# Nanobody changes against a dinitrogenase iron-molybdenum cofactor biosynthesis domain-containing protein

The target is a dinitrogenase iron-molybdenum cofactor biosynthesis domain-containing protein from Thermoprotei.

Target sequence: MSRYVRTLLPTYQPGGLKAKVYPHWRDSPTFTKVCLSKEGVRCVRSFKLASDELLVELIKREGVNYVIALSLSTRALELLTNLGVKVLTGKFSTVEEALRKFKEGKLFLLTLNKVRIGGLPLDP

Starting nanobody, numbered sequentially along the chain: EVQLVESGGGLVQAGDSLRLSCTASGRTLDTAVVAWFRQAPGKEREFVSVIVEVLGRTDYADSVRGRFSISADSAKNTVYLQMNSLKPEDTAVYYCAVNPAIIGPGFPRPSAYDHWGQGTQVTVSS

Co-folded model of the target and the binder:
Amino acid sequence: MSRYVRTLLPTYQPGGLKAKVYPHWRDSPTFTKVCLSKEGVRCVRSFKLASDELLVELIKREGVNYVIALSLSTRALELLTNLGVKVLTGKFSTVEEALRKFKEGKLFLLTLNKVRIGGLPLDP
Amino acid sequence: EVQLVESGGGLVQAGDSLRLSCTASGRTLDTAVVAWFRQAPGKEREFVSVIVEVLGRTDYADSVRGRFSISADSAKNTVYLQMNSLKPEDTAVYYCAVNPAIIGPGFPRPSAYDHWGQGTQVTVSS
Repeated sequence: MSRYVRTLLPTYQPGGLKAKVYPHWRDSPTFTKVCLSKEGVRCVRSFKLASDELLVELIKREGVNYVIALSLSTRALELLTNLGVKVLTGKFSTVEEALRKFKEGKLFLLTLNKVRIGGLPLDP
Repeated sequence: EVQLVESGGGLVQAGDSLRLSCTASGRTLDTAVVAWFRQAPGKEREFVSVIVEVLGRTDYADSVRGRFSISADSAKNTVYLQMNSLKPEDTAVYYCAVNPAIIGPGFPRPSAYDHWGQGTQVTVSS
């Protein structure tokens, strides 16, 4: 049983907690994984990925629960949803700010054809 | 399928305490958003308290803040609501509700929750 929630964010190099979140999921130069628990941040890792196939493998291998991003395509949202990943968006600049808002419940869930509490319509 | 069972309700006098339990099967509660709601006769369900155990987050409706405390026992897959200094206006059916995703702030809306227990009656006499 995992006691962590595992998040993945697209980030500018070099990634990490202080990195700025990259505005577009697909073209991100790095991805930052952060594990969260009630004791705080329990892991931080950064990855440079060359393809969607490697990103899918990473998500599965690392057990990613949530993606937190500023924007992503309908295709990317569909891919992540099919992998069982919840995609959240909101207003933030850095990984630390995004994670603070995640812990405070201030992010919005993106879905393909349904608005949930806090969700916003998708922009194709 | 997720099933939630509340227990611990009963008839008590004003000033008494009660502890409600919500035990889940089919899903672990420690990575979910778990909330208590209550419904008094003739009224809509109202938010009482919420916990996200994996993140150490709790929150309360203003009407119960300072009197009620929410907690979890991950080993028993159970969430508790400790209700102290009970008042007649706390009389209601209390419901446990779960959303498996961590979304939205403070979740006062019943529509945010996917699974609900059957409820347990709390009656506070003056």

All structures and effects on binding here are computed predictions, not measurements.

## Round 1: Ile103 to Asp

Changing binder Ile103 to Asp in CDR3 is predicted to be beneficial. Both side chains rest against target Leu109, and binder Thr28 gains a contact with target Arg3. A large hydrophobic group seems unnecessary here, although the contacts do not clearly explain the gain. Asp103 is carried forward.

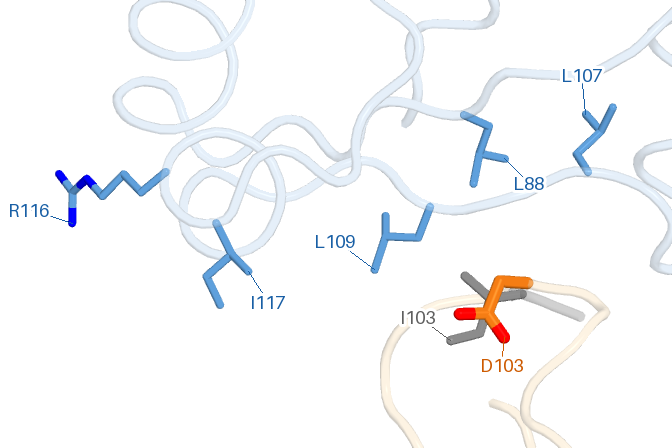
Binder Ile103 (gray) to Asp (orange), with target residues including Leu107, Leu109 and Arg116 in blue. These views use one predicted model apiece and draw its polar contacts as dashes; only those that persist from model to model count as bonds in the text.

## Round 2: Val33 to Thr and Gly106 to Glu

With binder Val33 to Thr in CDR1 and Gly106 to Glu in CDR3, predicted affinity is higher. Neither position makes a consistent target contact before or after. Binder Thr28 and Asp103 even lose their packing on target Arg3 and Leu109, and binder Gly104 loses a backbone hydrogen bond to target Leu107. The contacts leave the improvement unexplained, and both changes enter the running best.

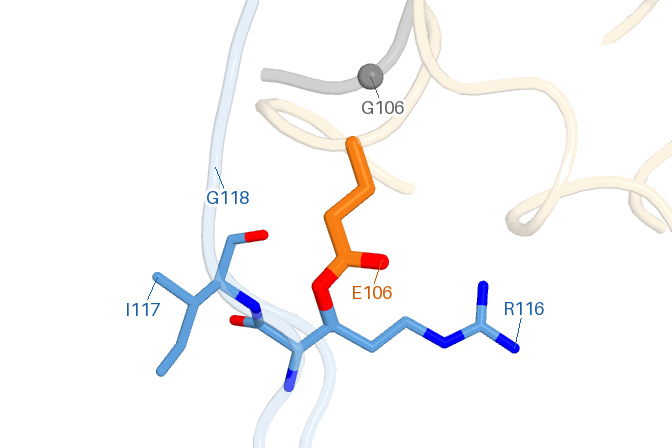
Binder Gly106 to Glu, with target Arg116, Ile117 and Gly118.

## Round 3: Asp30 to Lys and Glu106 to Tyr

Binder Asp30 to Lys and Glu106 to Tyr are together predicted to be strongly deleterious, leaving no reliable binding pose. In the running best, Asp30 in CDR1 forms a salt bridge with target Arg3, while Glu106 has no regular partner. Lysine would turn that attraction into repulsion, a plausible cause, though the tyrosine may contribute. Both changes are dropped.

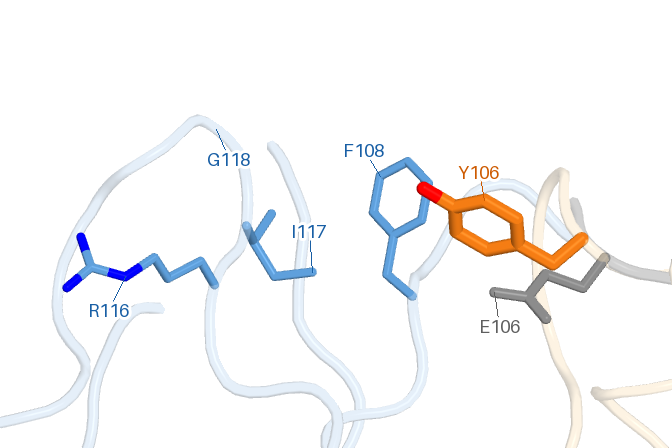
Binder Glu106 to Tyr, with target Phe108, Arg116, Ile117 and Gly118.

## Round 4: Arg57 to Pro and Pro100 to His

After binder Arg57 to Pro in CDR2 and Pro100 to His in CDR3, predicted binding is greatly reduced, and the nanobody cannot be placed with confidence. Beforehand, Arg57 lies against target Glu104 and Gly105, and Pro100 grazes target Tyr66 and Lys86. Proline restricts the backbone, so adding one and removing another could reshape both loops. The running best stands.

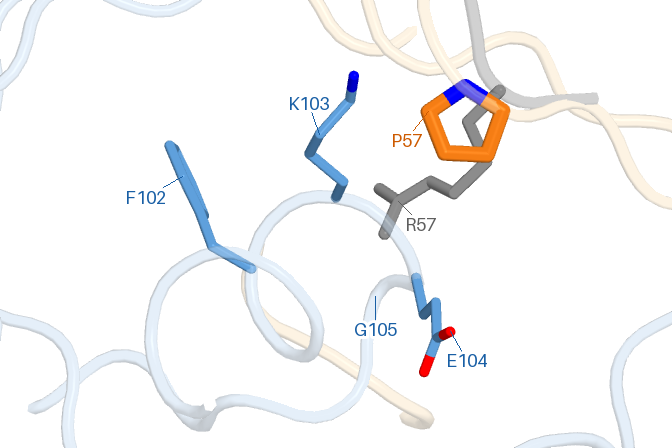
Binder Arg57 to Pro, overlaid on the earlier pose, with target Phe102, Lys103, Glu104 and Gly105.

## Round 5: Val54 to Trp and Asp103 to Phe

With binder Val54 to Trp and Asp103 to Phe, the modelled interface deteriorates sharply. Val54 in CDR2 fits against target Arg3, Tyr4 and Val5 and shares a backbone hydrogen bond with target Lys38. Tryptophan instead bonds to the backbone of target Arg3 and spreads over target Val5, Leu36, Ser37, Lys38 and Phe102. Binder Phe103 leans on target Leu109.

The pose shifts. CDR3 gains some contacts, but binder Glu53 loses its salt bridge to target Lys38, and binder Leu55 and Arg57 lose packing. The tryptophan may be too large for CDR2 to stay seated. Neither change is kept.

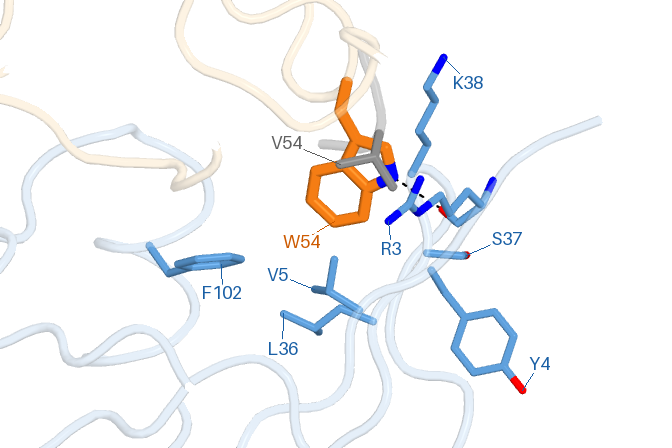
Binder Val54 to Trp, with target Arg3, Tyr4, Val5, Leu36, Lys38 and Phe102.

## Round 6: Arg57 to Ser and Phe107 to Leu

Pairing binder Arg57 to Ser with Phe107 to Leu is predicted to be very harmful, and no dependable pose emerges. Serine lacks the long side chain that lies along target Glu104 and Gly105. Binder Phe107 in CDR3 has no lasting target contact, so any effect there is probably indirect. This round cannot separate the two changes, and the pair is set aside.

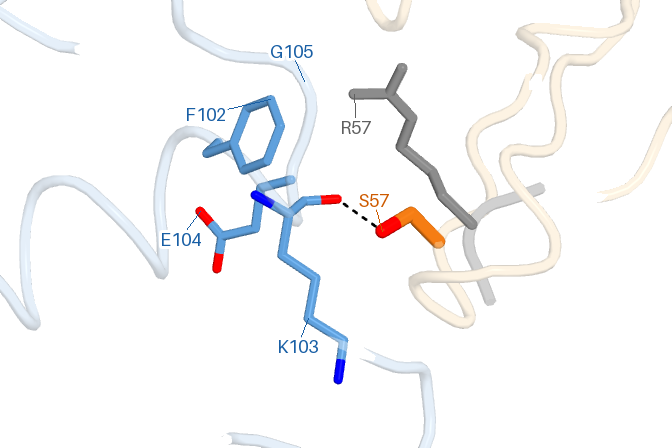
Binder Arg57 to Ser, with target Phe102, Lys103, Glu104 and Gly105.

## Round 7: Asp30 to Gly and Asp59 to Phe

For binder Asp30 to Gly with Asp59 to Phe, predicted affinity is lower. Glycine gives up both the packing and the salt bridge with target Arg3. In CDR2, Asp59 has no consistent contact, and phenylalanine only brushes target Glu104. Together with round 3, this suggests that the acid at binder position 30 matters, although neither round isolates it. Both aspartates stay.

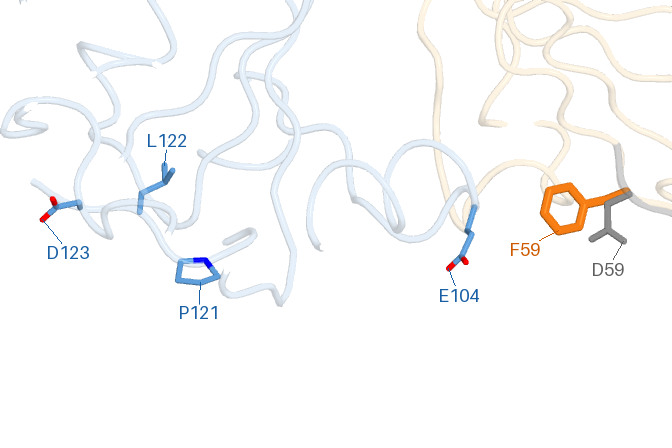
Binder Asp59 to Phe, with target Glu104, Pro121, Leu122 and Asp123.

## Round 8: Arg57 to Ser and Phe107 to His

When binder Arg57 to Ser comes with Phe107 to His, predicted binding is improved. Position 57 trades packing on target Glu104 and Gly105 for a hydrogen bond to the backbone of target Lys103. His107, like the phenylalanine, makes no persistent target contact. Nearby, however, binder Asp103 now packs against target Leu109 and hydrogen bonds to its backbone, and binder Pro105 settles onto target Leu107.

This design differs from that of round 6 only at binder position 107, so a residue without direct contacts can matter greatly, perhaps by shaping CDR3. Both changes join the running best.

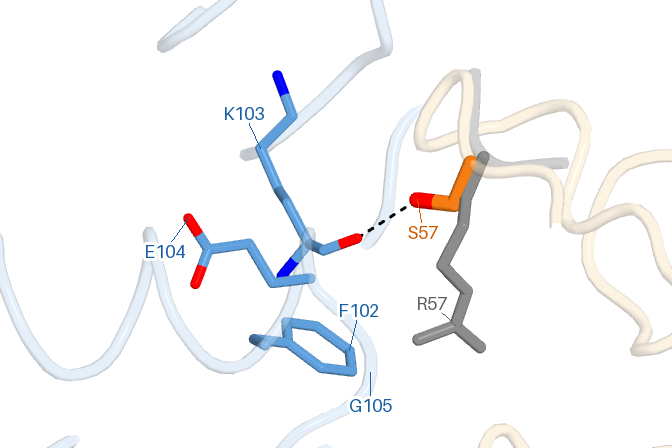
Binder Arg57 to Ser, with target Phe102, Lys103, Glu104 and Gly105.

## Round 9: Pro105 to Ser

Binder Pro105 to Ser in CDR3 is predicted to be deleterious. The proline ring sits against target Leu107 and Phe108. Serine keeps only the Phe108 packing and adds hydrogen bonds to the backbone of target Gly105 and Leu107. These bonds apparently do not make up for proline's nonpolar surface or rigidity. Pro105 is retained.

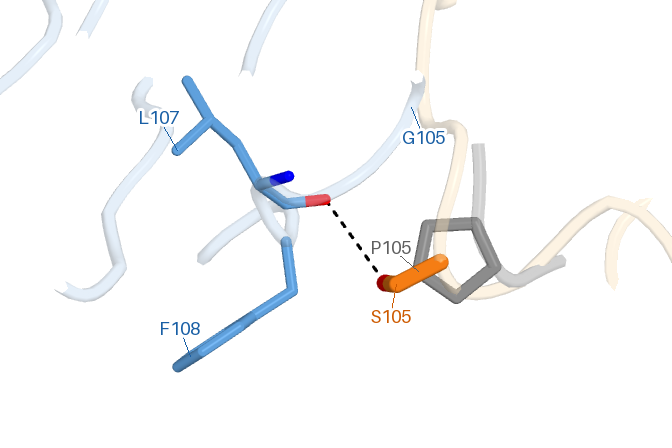
Binder Pro105 to Ser, with target Gly105, Leu107 and Phe108.

## Round 10: Val54 to Tyr

With binder Val54 to Tyr alone, predicted affinity is much lower, and the binding pose becomes uncertain. Valine's compact, branched side chain seems to suit the surface formed by target Arg3, Tyr4 and Val5. Like the tryptophan in round 5, tyrosine probably needs more room than this site offers. Val54 stays.

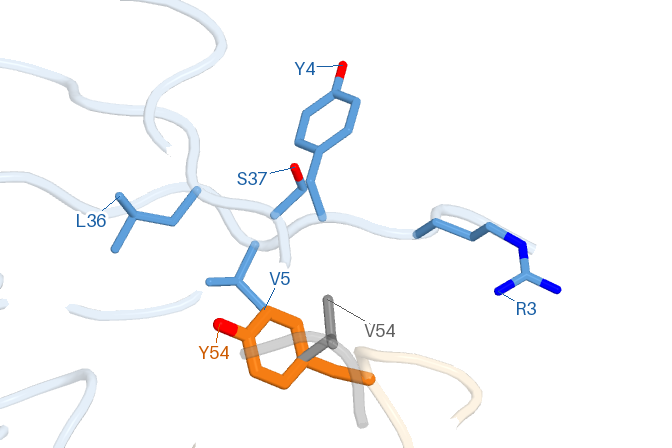
Binder Val54 to Tyr, with target Arg3, Tyr4, Val5, Leu36 and Ser37.

## Round 11: Thr28 to Arg and Ala101 to Trp

Binder Thr28 to Arg in CDR1 and Ala101 to Trp in CDR3 are jointly predicted to be highly harmful. Threonine lightly touches target Arg3, whereas arginine brings a like charge close to it. Alanine rests on target Lys86, and tryptophan extends that contact to target Tyr66. Charge repulsion, added bulk or both could account for the loss, and the pair is discarded.

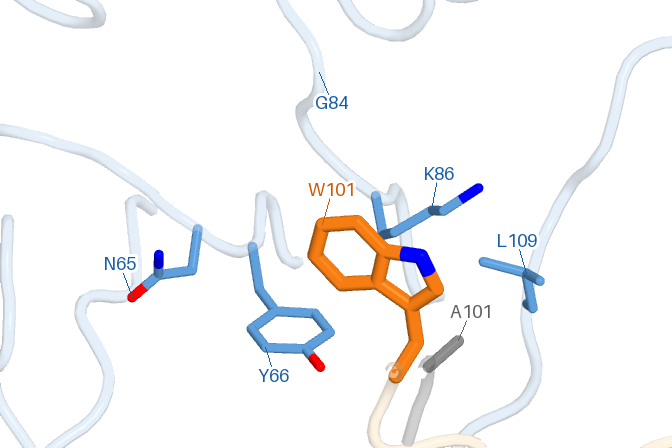
Binder Ala101 to Trp, with target Asn65, Tyr66, Gly84, Lys86 and Leu109.

## Round 12: Ser57 to Arg and Ala101 to Gly

Following binder Ser57 to Arg and Ala101 to Gly, the modelled interface deteriorates markedly. Arginine bonds to the backbone of target Lys103, as serine does, and also to that of target Phe102. Glycine only skims target Tyr66 and Lys86, giving up alanine's packing. Binder Asp103 loses its hydrogen bond to target Leu109, and binder Pro105 its packing on target Leu107. Since earlier running bests carry Arg57, a loosened CDR3 is a plausible but unproven cause. Neither change is kept.

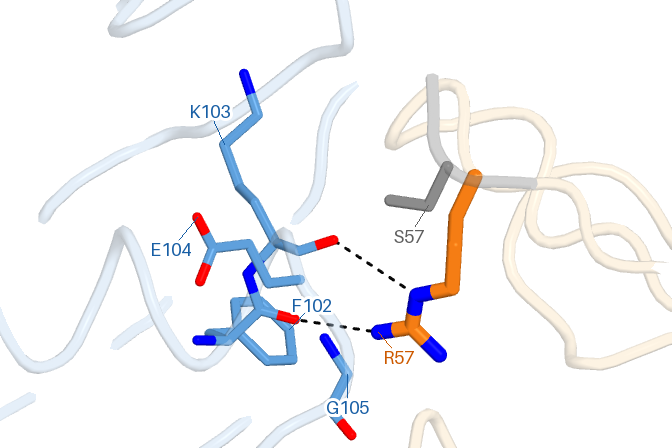
Binder Ser57 to Arg, with target Phe102, Lys103, Glu104 and Gly105.

## Round 13: Ser57 to Ile and Pro105 to Ser

Combining binder Ser57 to Ile with Pro105 to Ser leaves predicted binding greatly reduced. Isoleucine contacts target Lys103 but has no hydroxyl to bond with its backbone, and Ser105 again packs on target Phe108 but not Leu107. Binder Leu55 loses its packing on target Lys103, while binder Thr31 reaches target Arg3. The drop exceeds that of Pro105 to Ser alone, suggesting that isoleucine adds a cost. The running best is unchanged.

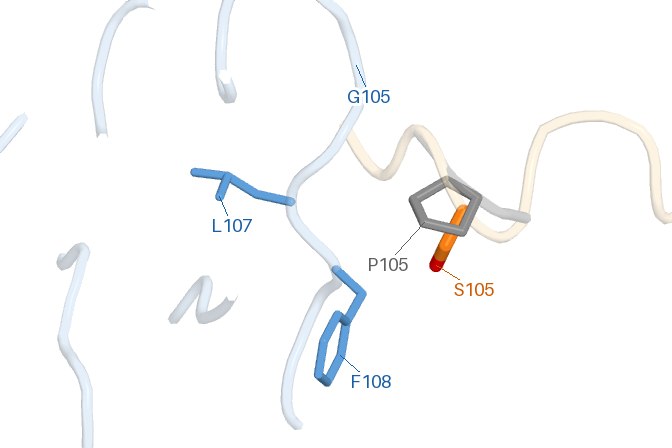
Binder Pro105 to Ser, with target Gly105, Leu107 and Phe108.

## Round 14: Glu53 to Ile

Binder Glu53 to Ile in CDR2 is predicted to be severely deleterious, with no trustworthy placement on the target. Glutamate forms a salt bridge with target Lys38, which a nonpolar side chain cannot replace. That charge pair probably helps anchor the loop, and Glu53 remains.

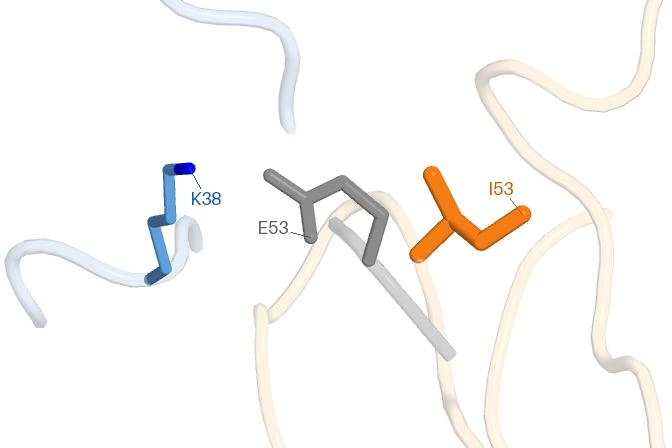
Binder Glu53 to Ile, with target Lys38.

## Round 15: Thr28 to Ile and Leu55 to Tyr

With binder Thr28 to Ile and Leu55 to Tyr, predicted affinity is far lower, and no convincing complex results. In the running best, Thr28 only grazes target Arg3, while Leu55 in CDR2 nestles against target Phe102 and Lys103. A longer, rigid tyrosine may fit poorly there, though the isoleucine could share the blame. Both changes are dropped.

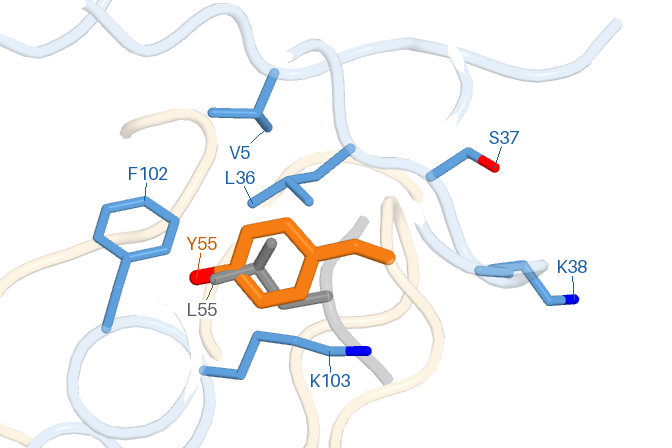
Binder Leu55 to Tyr, with target Val5, Leu36, Lys38, Phe102 and Lys103.

## Round 16: Asp103 to Val and Gly104 to Ala

Binder Asp103 to Val and Gly104 to Ala are together predicted to be very harmful. Valine loses aspartate's hydrogen bond and packing with target Leu109, making only glancing contact with target Leu88, Gly105 and Leu107. Alanine, like glycine, just brushes target Gly105 and Leu107. The lost hold on Leu109 is a likely cause, and alanine may also restrict the loop's backbone. Neither is carried forward.

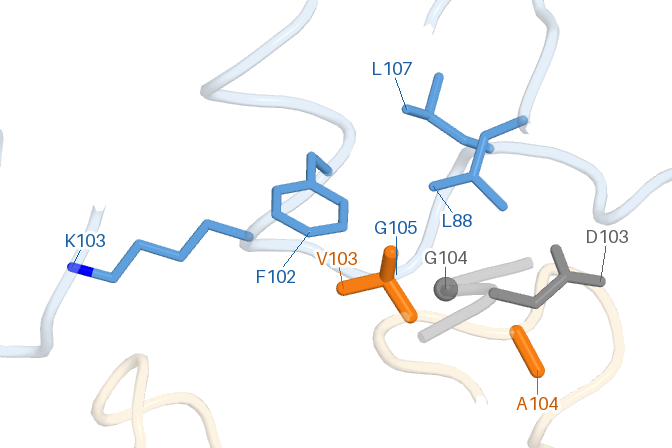
Binder Asp103 to Val and Gly104 to Ala, with the old binder overlaid on the new pose and target Leu88, Phe102, Lys103, Gly105 and Leu107.

## Final design

The best design comes from round 8 and carries Val33 to Thr, Arg57 to Ser, Ile103 to Asp, Gly106 to Glu and Phe107 to His. Its predicted binding is much improved over the start, with moderate confidence in the modelled interface.

Final sequence: EVQLVESGGGLVQAGDSLRLSCTASGRTLDTATVAWFRQAPGKEREFVSVIVEVLGSTDYADSVRGRFSISADSAKNTVYLQMNSLKPEDTAVYYCAVNPAIDGPEHPRPSAYDHWGQGTQVTVSS

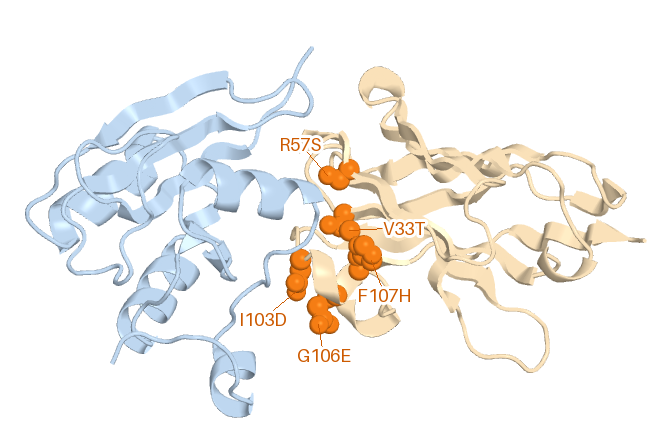
The final complex, with the target pale blue, the binder pale orange and side chains that differ from the start as orange spheres.

## What this target wants from a binder

The predictions favor acids at binder positions 30 and 53, facing target Arg3 and Lys38, with the cleanest evidence for Glu53. In CDR2 they also favor a compact Val54, an aliphatic Leu55 and, alongside His107 in CDR3, a small hydrogen-bonding Ser57.

In CDR3, the favored design places a small Ala101 on target Lys86, a hydrogen-bonding Asp103 at target Leu109 and a rigid Pro105 on target Leu107 and Phe108. Binder Ile102, never varied, packs against target Tyr66 and Phe102 and bonds to Tyr66 through its backbone.

Single changes argue against tyrosine at binder position 54, isoleucine at 53 and serine at 105, and a matched comparison strongly favors histidine over leucine at 107. With less certainty, paired changes suggest avoiding positive charge near target Arg3, large aromatics at binder positions 55 and 101, glycine at 101 and hydrophobic replacements for Asp103.